Nanobody designs against a LuxR-related regulator from Burkholderia ubonensis

Our target is a LuxR C-terminal-related transcriptional regulator from Burkholderia ubonensis, possibly just one domain of it. The site is mostly helical, with a hydrophobic patch beside a group of charged side chains.

Here is the target: MRREFAIVIYIEHFPPLELEIEWLGFRLGLTERQRELCTQLVLGRSHSEIARCLALRDSTVVDHVRKIYRKLDVHNHDELRSVFRLGALG

And here is our starting nanobody, 119 residues long: QVQLQESGGGLVQPGGSLRLSCAASGFTISNNNMYWVRQAPEKGLEWVSTIRSYSGNTYYKDSVKGRFTVSRDNAKNTLYLQMNSLKPEDAAQYYCATFSEYYPPGEYRGQGTQVTVSS

This is the structural model for those sequences.
Amino acid sequence: MRREFAIVIYIEHFPPLELEIEWLGFRLGLTERQRELCTQLVLGRSHSEIARCLALRDSTVVDHVRKIYRKLDVHNHDELRSVFRLGALG
Amino acid sequence: QVQLQESGGGLVQPGGSLRLSCAASGFTISNNNMYWVRQAPEKGLEWVSTIRSYSGNTYYKDSVKGRFTVSRDNAKNTLYLQMNSLKPEDAAQYYCATFSEYYPPGEYRGQGTQVTVSS
Repeated sequence: MRREFAIVIYIEHFPPLELEIEWLGFRLGLTERQRELCTQLVLGRSHSEIARCLALRDSTVVDHVRKIYRKLDVHNHDELRSVFRLGALG
Repeated sequence: QVQLQESGGGLVQPGGSLRLSCAASGFTISNNNMYWVRQAPEKGLEWVSTIRSYSGNTYYKDSVKGRFTVSRDNAKNTLYLQMNSLKPEDAAQYYCATFSEYYPPGEYRGQGTQVTVSS
């Protein structure tokens, strides 16, 4: 199913990518914490950068990534990006 | 009913500062992720900054990191964007935005506030 948006406060039907990642993550069942981390992953932050930004241990980030991948049925970063249409950009 | 009202825009010289405000009614900003987005002429909406409801963590577009600061005053139900070291590239109509877990894309933004940067 294509992403559906209410035309409420946007003039365009194409929201900024960062908001699109958050909304699609919500529709795919990611929790608030998972969406926060997933958005950074999709935008290209490394696990180490994410750990620093979120004040988490690297191992905790790895665990979260593994859970996100399992929930979205993806196996690597490229597949994750494809879920959010970044794979079409190459 | 949900409403957002942006204010604080204006004309400023390069290197100047502005503080944008976003007064919210009909919902509690501390319970929702809040976003600043902007739109320059002939361009689509561009994400600028996020403040997370649960963690309070803040995130910024790389080109504004270190210059812009998002914050909120929960008692006034108001979101802020402090913009320092403004560049001509920052000129745009600025909007605050949100959506919630309980509303399908209930992205709400006000009419925006214009930021103009010129020498």

We number each chain sequentially, without an antibody numbering scheme. At the start, the binder's framework and CDR3 cover target P16, L19, W23 and F26, while CDR2 faces target glutamates E22, E32 and E36. Every gain, loss or tie you will see, like every structure, is a computed estimate rather than a measurement. Each design is made from, and compared with, the best so far, which we call the baseline.

1. We begin with R52N in CDR2, which is predicted to be highly deleterious. The arginine forms salt bridges with target E22 and E32 and hydrogen-bonds to the E32 backbone. With asparagine, the binder cannot be placed reliably, probably because a short, neutral side chain cannot span the two glutamates.

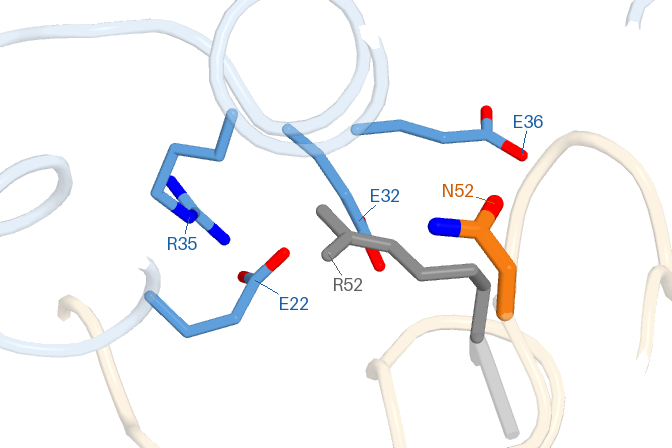
R52N beside target E22, E32, R35 and E36, with the old side chain gray, the new one orange and target residues blue. Here and below, any dashes link polar atoms that lie close in one sampled model; a bond that most other predictions lack is treated as absent in the text.

2. S55K and Y59H in CDR2, with E107I in CDR3, score above the baseline. Histidine keeps the hydrogen bond to target E36, and lysine finds no lasting partner. Isoleucine extends position 107's contact from target Y10 to P15 and L19, a surface that plausibly prefers a nonpolar side chain. The binder shifts, and its R52 gains a salt bridge to target E36. We cannot divide the credit, and all three mutations carry forward.

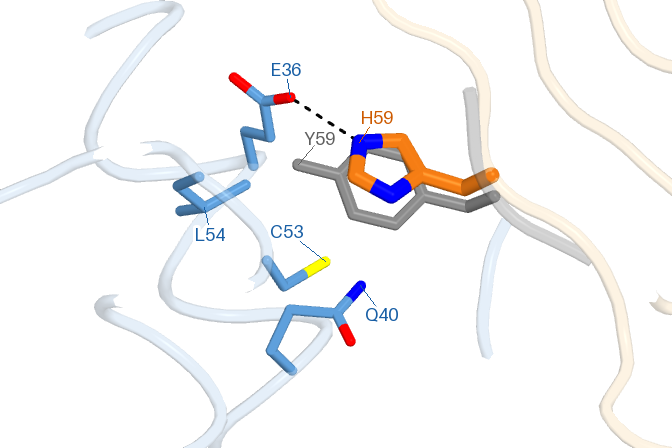
Y59H with target E36, Q40, C53 and L54.

3. F99I in CDR3 is predicted to weaken binding greatly. Phenylalanine lies against target W23 and F26, whereas isoleucine yields no convincing complex. Hydrophobicity alone seems insufficient here, and those aromatic neighbors may need a flat ring.

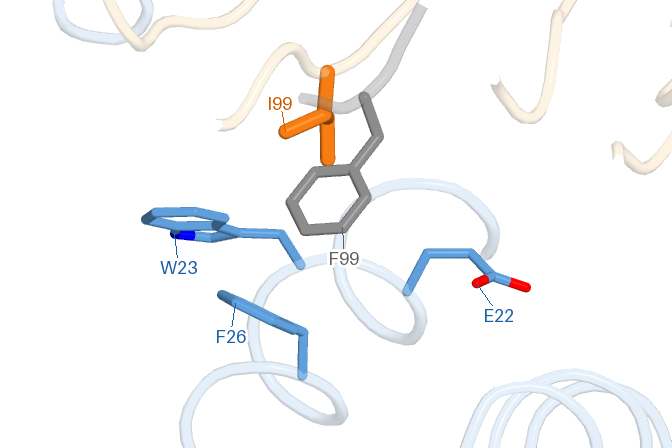
F99I, overlaid on the baseline's pose, with target E22, W23 and F26.

4. Pairing R52K with E101Y in CDR3 gives what is expected to be a much weaker binder. In the baseline, R52 bridges to the target's glutamates, while binder E101 pairs with target R35 and touches F26. The variant has no dependable placement. Lysine lacks arginine's broad hydrogen-bonding head and tyrosine lacks glutamate's charge, so either could be responsible.

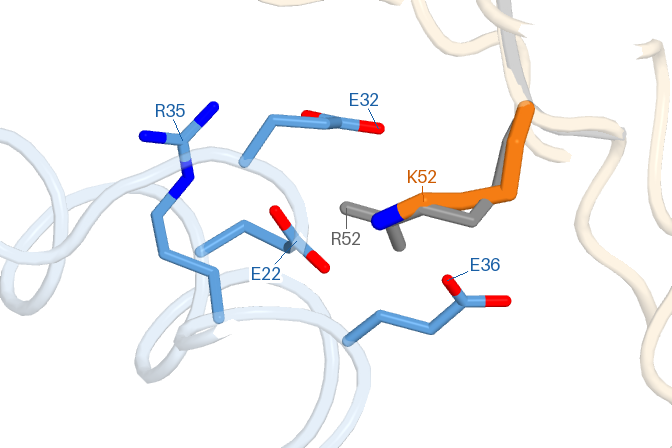
R52K, overlaid on the baseline's pose, with target E22, E32, R35 and E36.

5. Next come K55S and I107F, together predicted to be beneficial. The restored serine grazes target E36. Phenylalanine keeps target L19 and trades Y10 and P15 for I11, E22 and W23, suggesting that the ring suits this helix face. As the binder resettles, its N33 gains a hydrogen bond to target E22, though its R52 loses the salt bridge to E36. Both mutations enter the baseline.

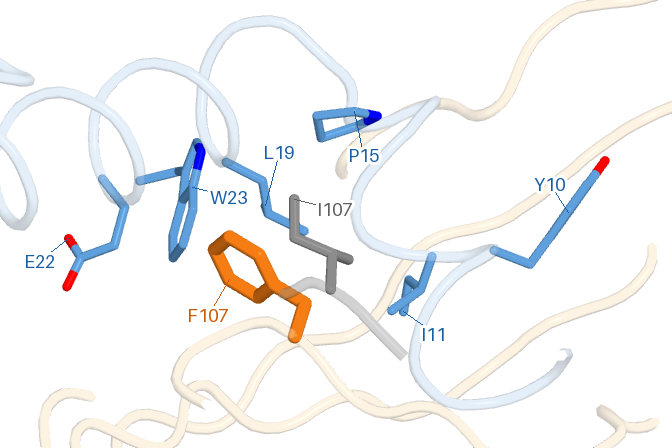
I107F among target Y10, I11, P15, L19, E22 and W23.

6. The combination of R52H, F99Y and P105F is predicted to be severely damaging. It replaces the arginine that bridges target E22 and E32, along with two CDR3 residues resting on target W23 and F26. No clear binding mode emerges. Design 1 makes the lost arginine a suspect, but the other mutations may contribute.

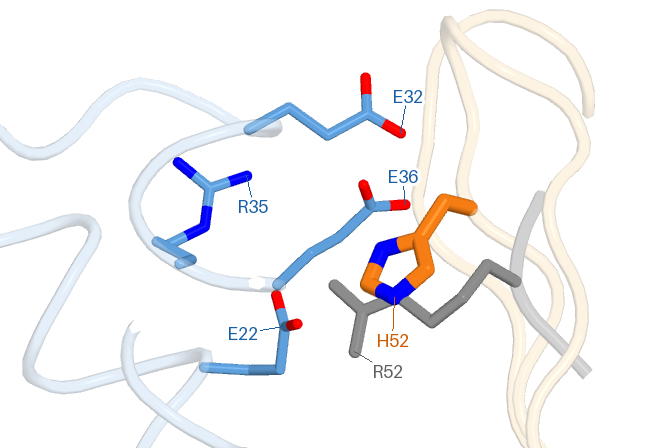
R52H near target E22, E32, R35 and E36.

7. A97M, at the base of CDR3, is predicted to strengthen binding. Alanine makes no consistent contact, but the longer methionine reaches target L19, probably burying more of that leucine. Here we can credit a single mutation, and it joins the baseline.

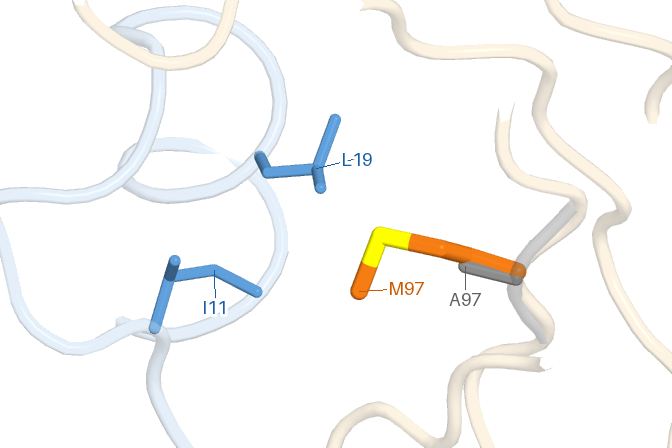
A97M with target I11 and L19.

8. With S53R and H59T in CDR2, the design scores below the baseline. Arginine turns a glancing contact with target E32 into a salt bridge, but sits near the target's positive R35. Threonine gives up histidine's hydrogen bond and packing with target E36. The new charge pair apparently does not cover these costs.

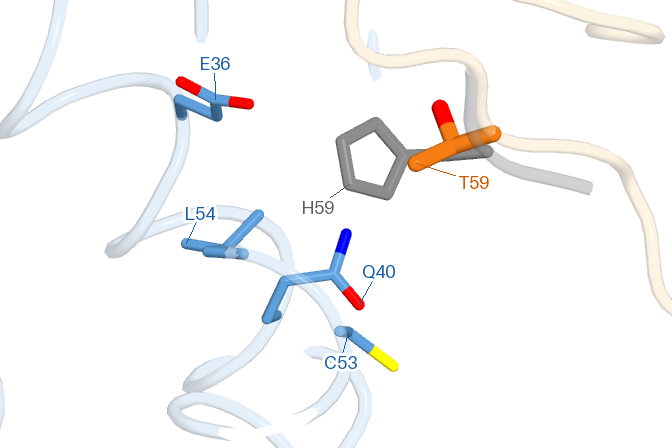
H59T with target E36, Q40, C53 and L54.

9. H59Q on its own is predicted to be deleterious. Glutamine can form hydrogen bonds, yet it only brushes target E36, T39 and Q40, and binder R52 loses its bond to the target's E32 backbone. A rigid ring may hold a donor against E36 better than a flexible chain does.

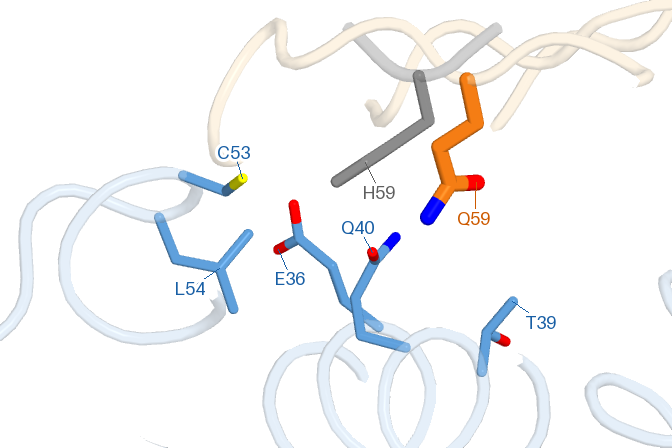
H59Q near target E36, T39 and Q40.

10. Now take S55Y with H59V, which is expected to be a far weaker binder. In this baseline, both original residues hydrogen-bond to target E36. Valine's side chain cannot do that, and tyrosine may crowd the space serine occupies, but we have no trustworthy complex in which to check.

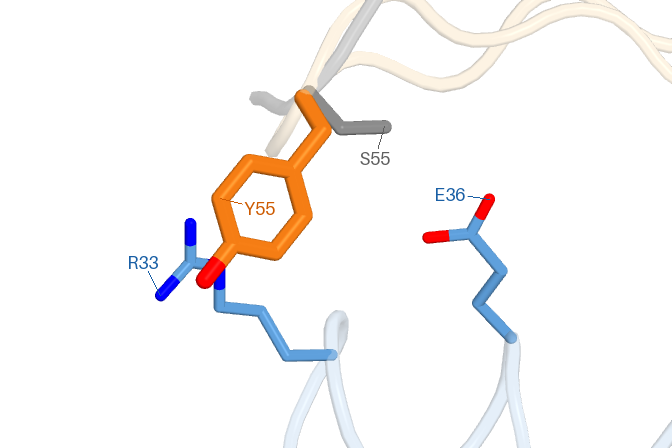
S55Y, overlaid on the baseline's pose, with target R33 and E36.

11. N57T, also in CDR2, is predicted to weaken binding. Asparagine lies against target E36 and hydrogen-bonds to it, while threonine merely skims E36, C53 and L54. Both are polar, so reach and geometry probably make the difference.

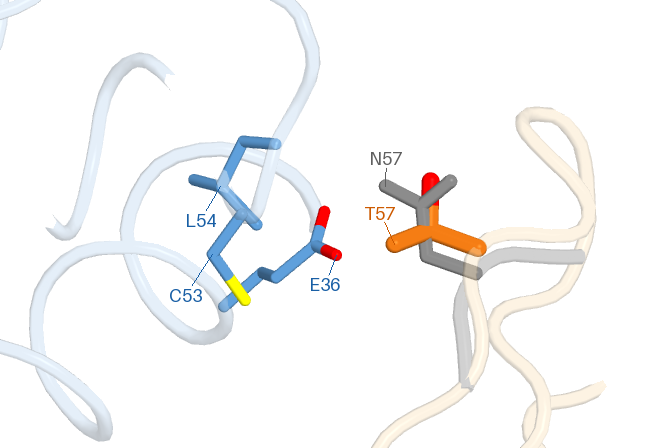
N57T with target E36, C53 and L54.

12. N57K plus F99S scores far below the baseline. This removes the asparagine bonded to target E36 and the ring against target E22, W23 and F26, leaving the binder's position unresolved. The result agrees with the single mutations in designs 3 and 11.

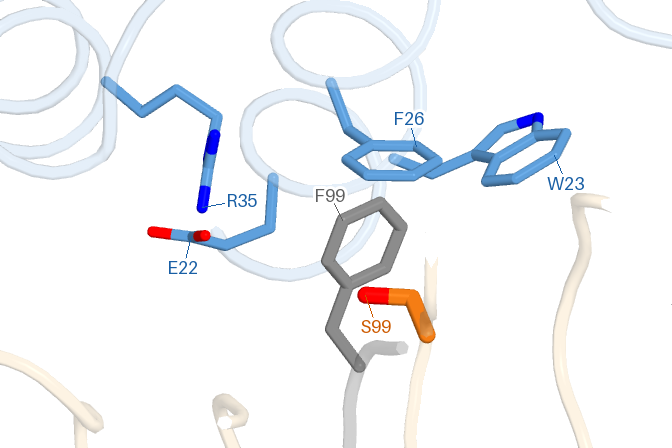
F99S near target E22, W23, F26 and R35.

13. N57T returns with E101Y, and the pair is predicted to be very damaging. Threonine again loses the hydrogen bond to target E36. Tyrosine still touches target F26 but forfeits the salt bridge to R35, and the binder moves. The drop exceeds that for N57T alone, suggesting that the charge at 101 matters.

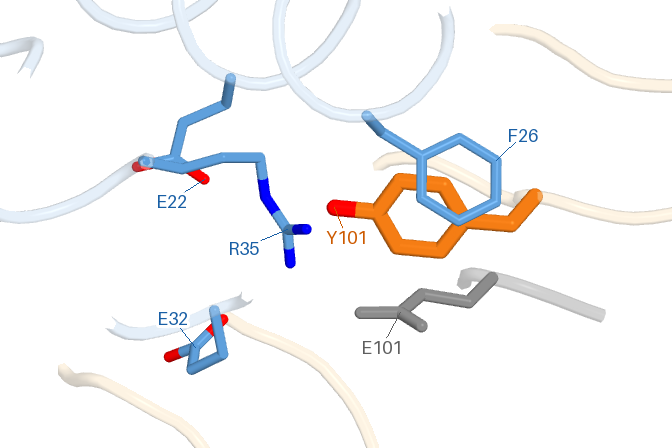
E101Y with target E22, F26, E32 and R35.

14. The F107L design is expected to be a weaker binder. Leucine retains target L19 and picks up P15, but lets go of E22 and W23. Binder N33 also loses its hydrogen bond to target E22. The smaller side chain seems unable to cover as much of the helix.

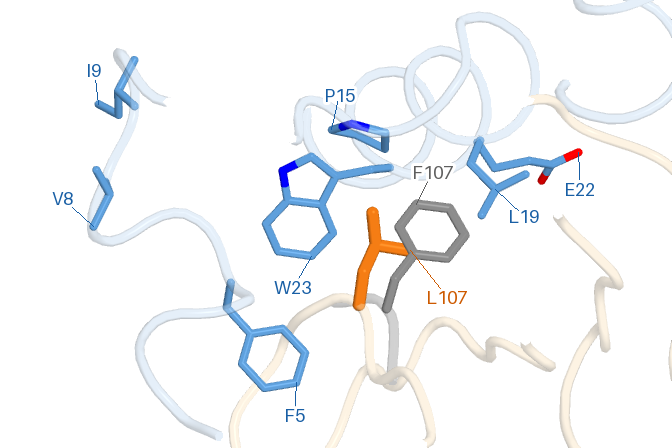
F107L among target residues including P15, L19, E22 and W23.

15. P105Y in CDR3 is predicted to be neutral. Tyrosine keeps proline's contact with target F26 and adds W23, but binder F107 loses its own contact with that tryptophan. The changes may cancel, and the baseline keeps its proline.

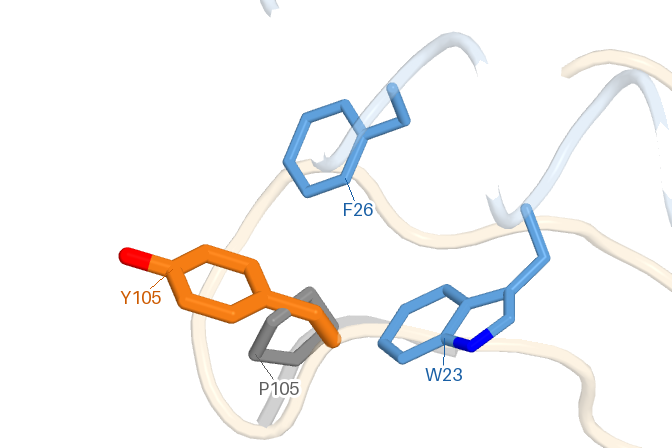
P105Y with target W23 and F26.

16. E101W and F107Y together are predicted to weaken binding sharply. Tryptophan stays against target F26 but loses the salt bridge to R35. Tyrosine, like leucine before it, contacts target P15 and L19 while leaving E22 and W23, and the binder shifts. Both losses could contribute.

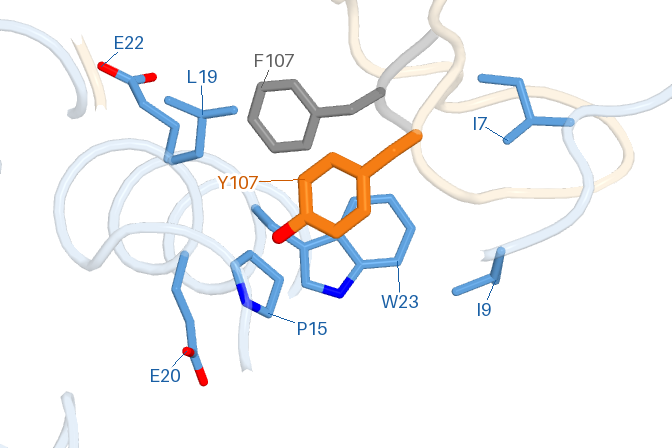
F107Y among target residues including P15, L19, E22 and W23.

17. G106P with F107W, both in CDR3, is predicted to be tolerated, scoring about level with the baseline. Proline gives up glycine's faint contact with target W23. Tryptophan keeps target L19 and W23 and exchanges E22 for P15, which may preserve enough packing. Binder N33 loses the same contacts as in design 14, so that loss alone does not explain the earlier drop. Neither mutation carries forward.

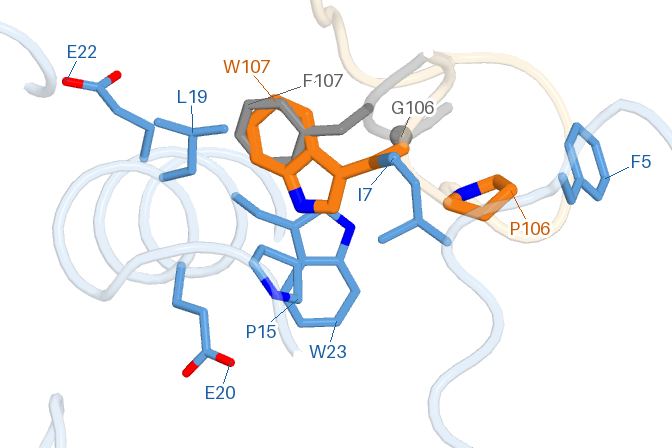
F107W and G106P near target P15, L19, E22 and W23.

So our best is design 7, which scores far above the start and differs from it by Y59H, A97M and E107F. Its interface is predicted with moderate confidence.

Here is its sequence: QVQLQESGGGLVQPGGSLRLSCAASGFTISNNNMYWVRQAPEKGLEWVSTIRSYSGNTHYKDSVKGRFTVSRDNAKNTLYLQMNSLKPEDAAQYYCMTFSEYYPPGFYRGQGTQVTVSS

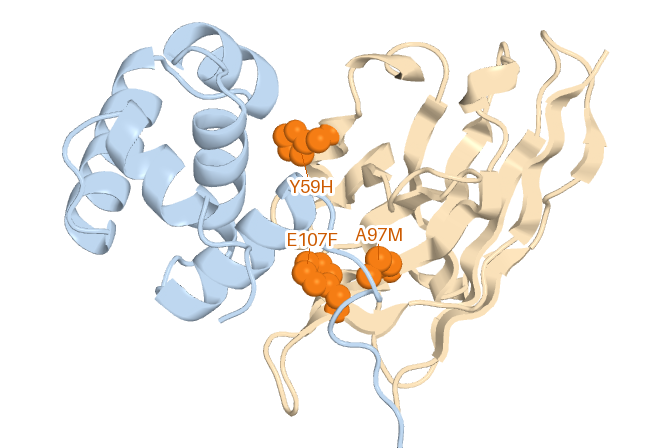
The final complex, with the target pale blue, the binder pale orange and side chains that differ from the start as orange spheres.

What does this target want from a binder? Over target L19, W23 and F26, the predictions favor close hydrophobic packing: methionine at binder position 97 and phenylalanines at 99 and 107. The binder's Y35, V37 and W47 also surround L19, though they were never varied. Tyrosine is tolerated at 105, as is tryptophan at 107 when paired with proline at 106.

On the charged side, the predictions favor arginine at 52 to span target E22 and E32, and hydrogen-bond donors around target E36, especially asparagine at 57 and histidine at 59. Glutamate at 101, facing target R35, also appears preferred, although it was only changed alongside other positions. The predictions argue against replacing that arginine, trading the rings at 99 or 107 for aliphatic side chains, or putting residues at 57 and 59 that let go of E36.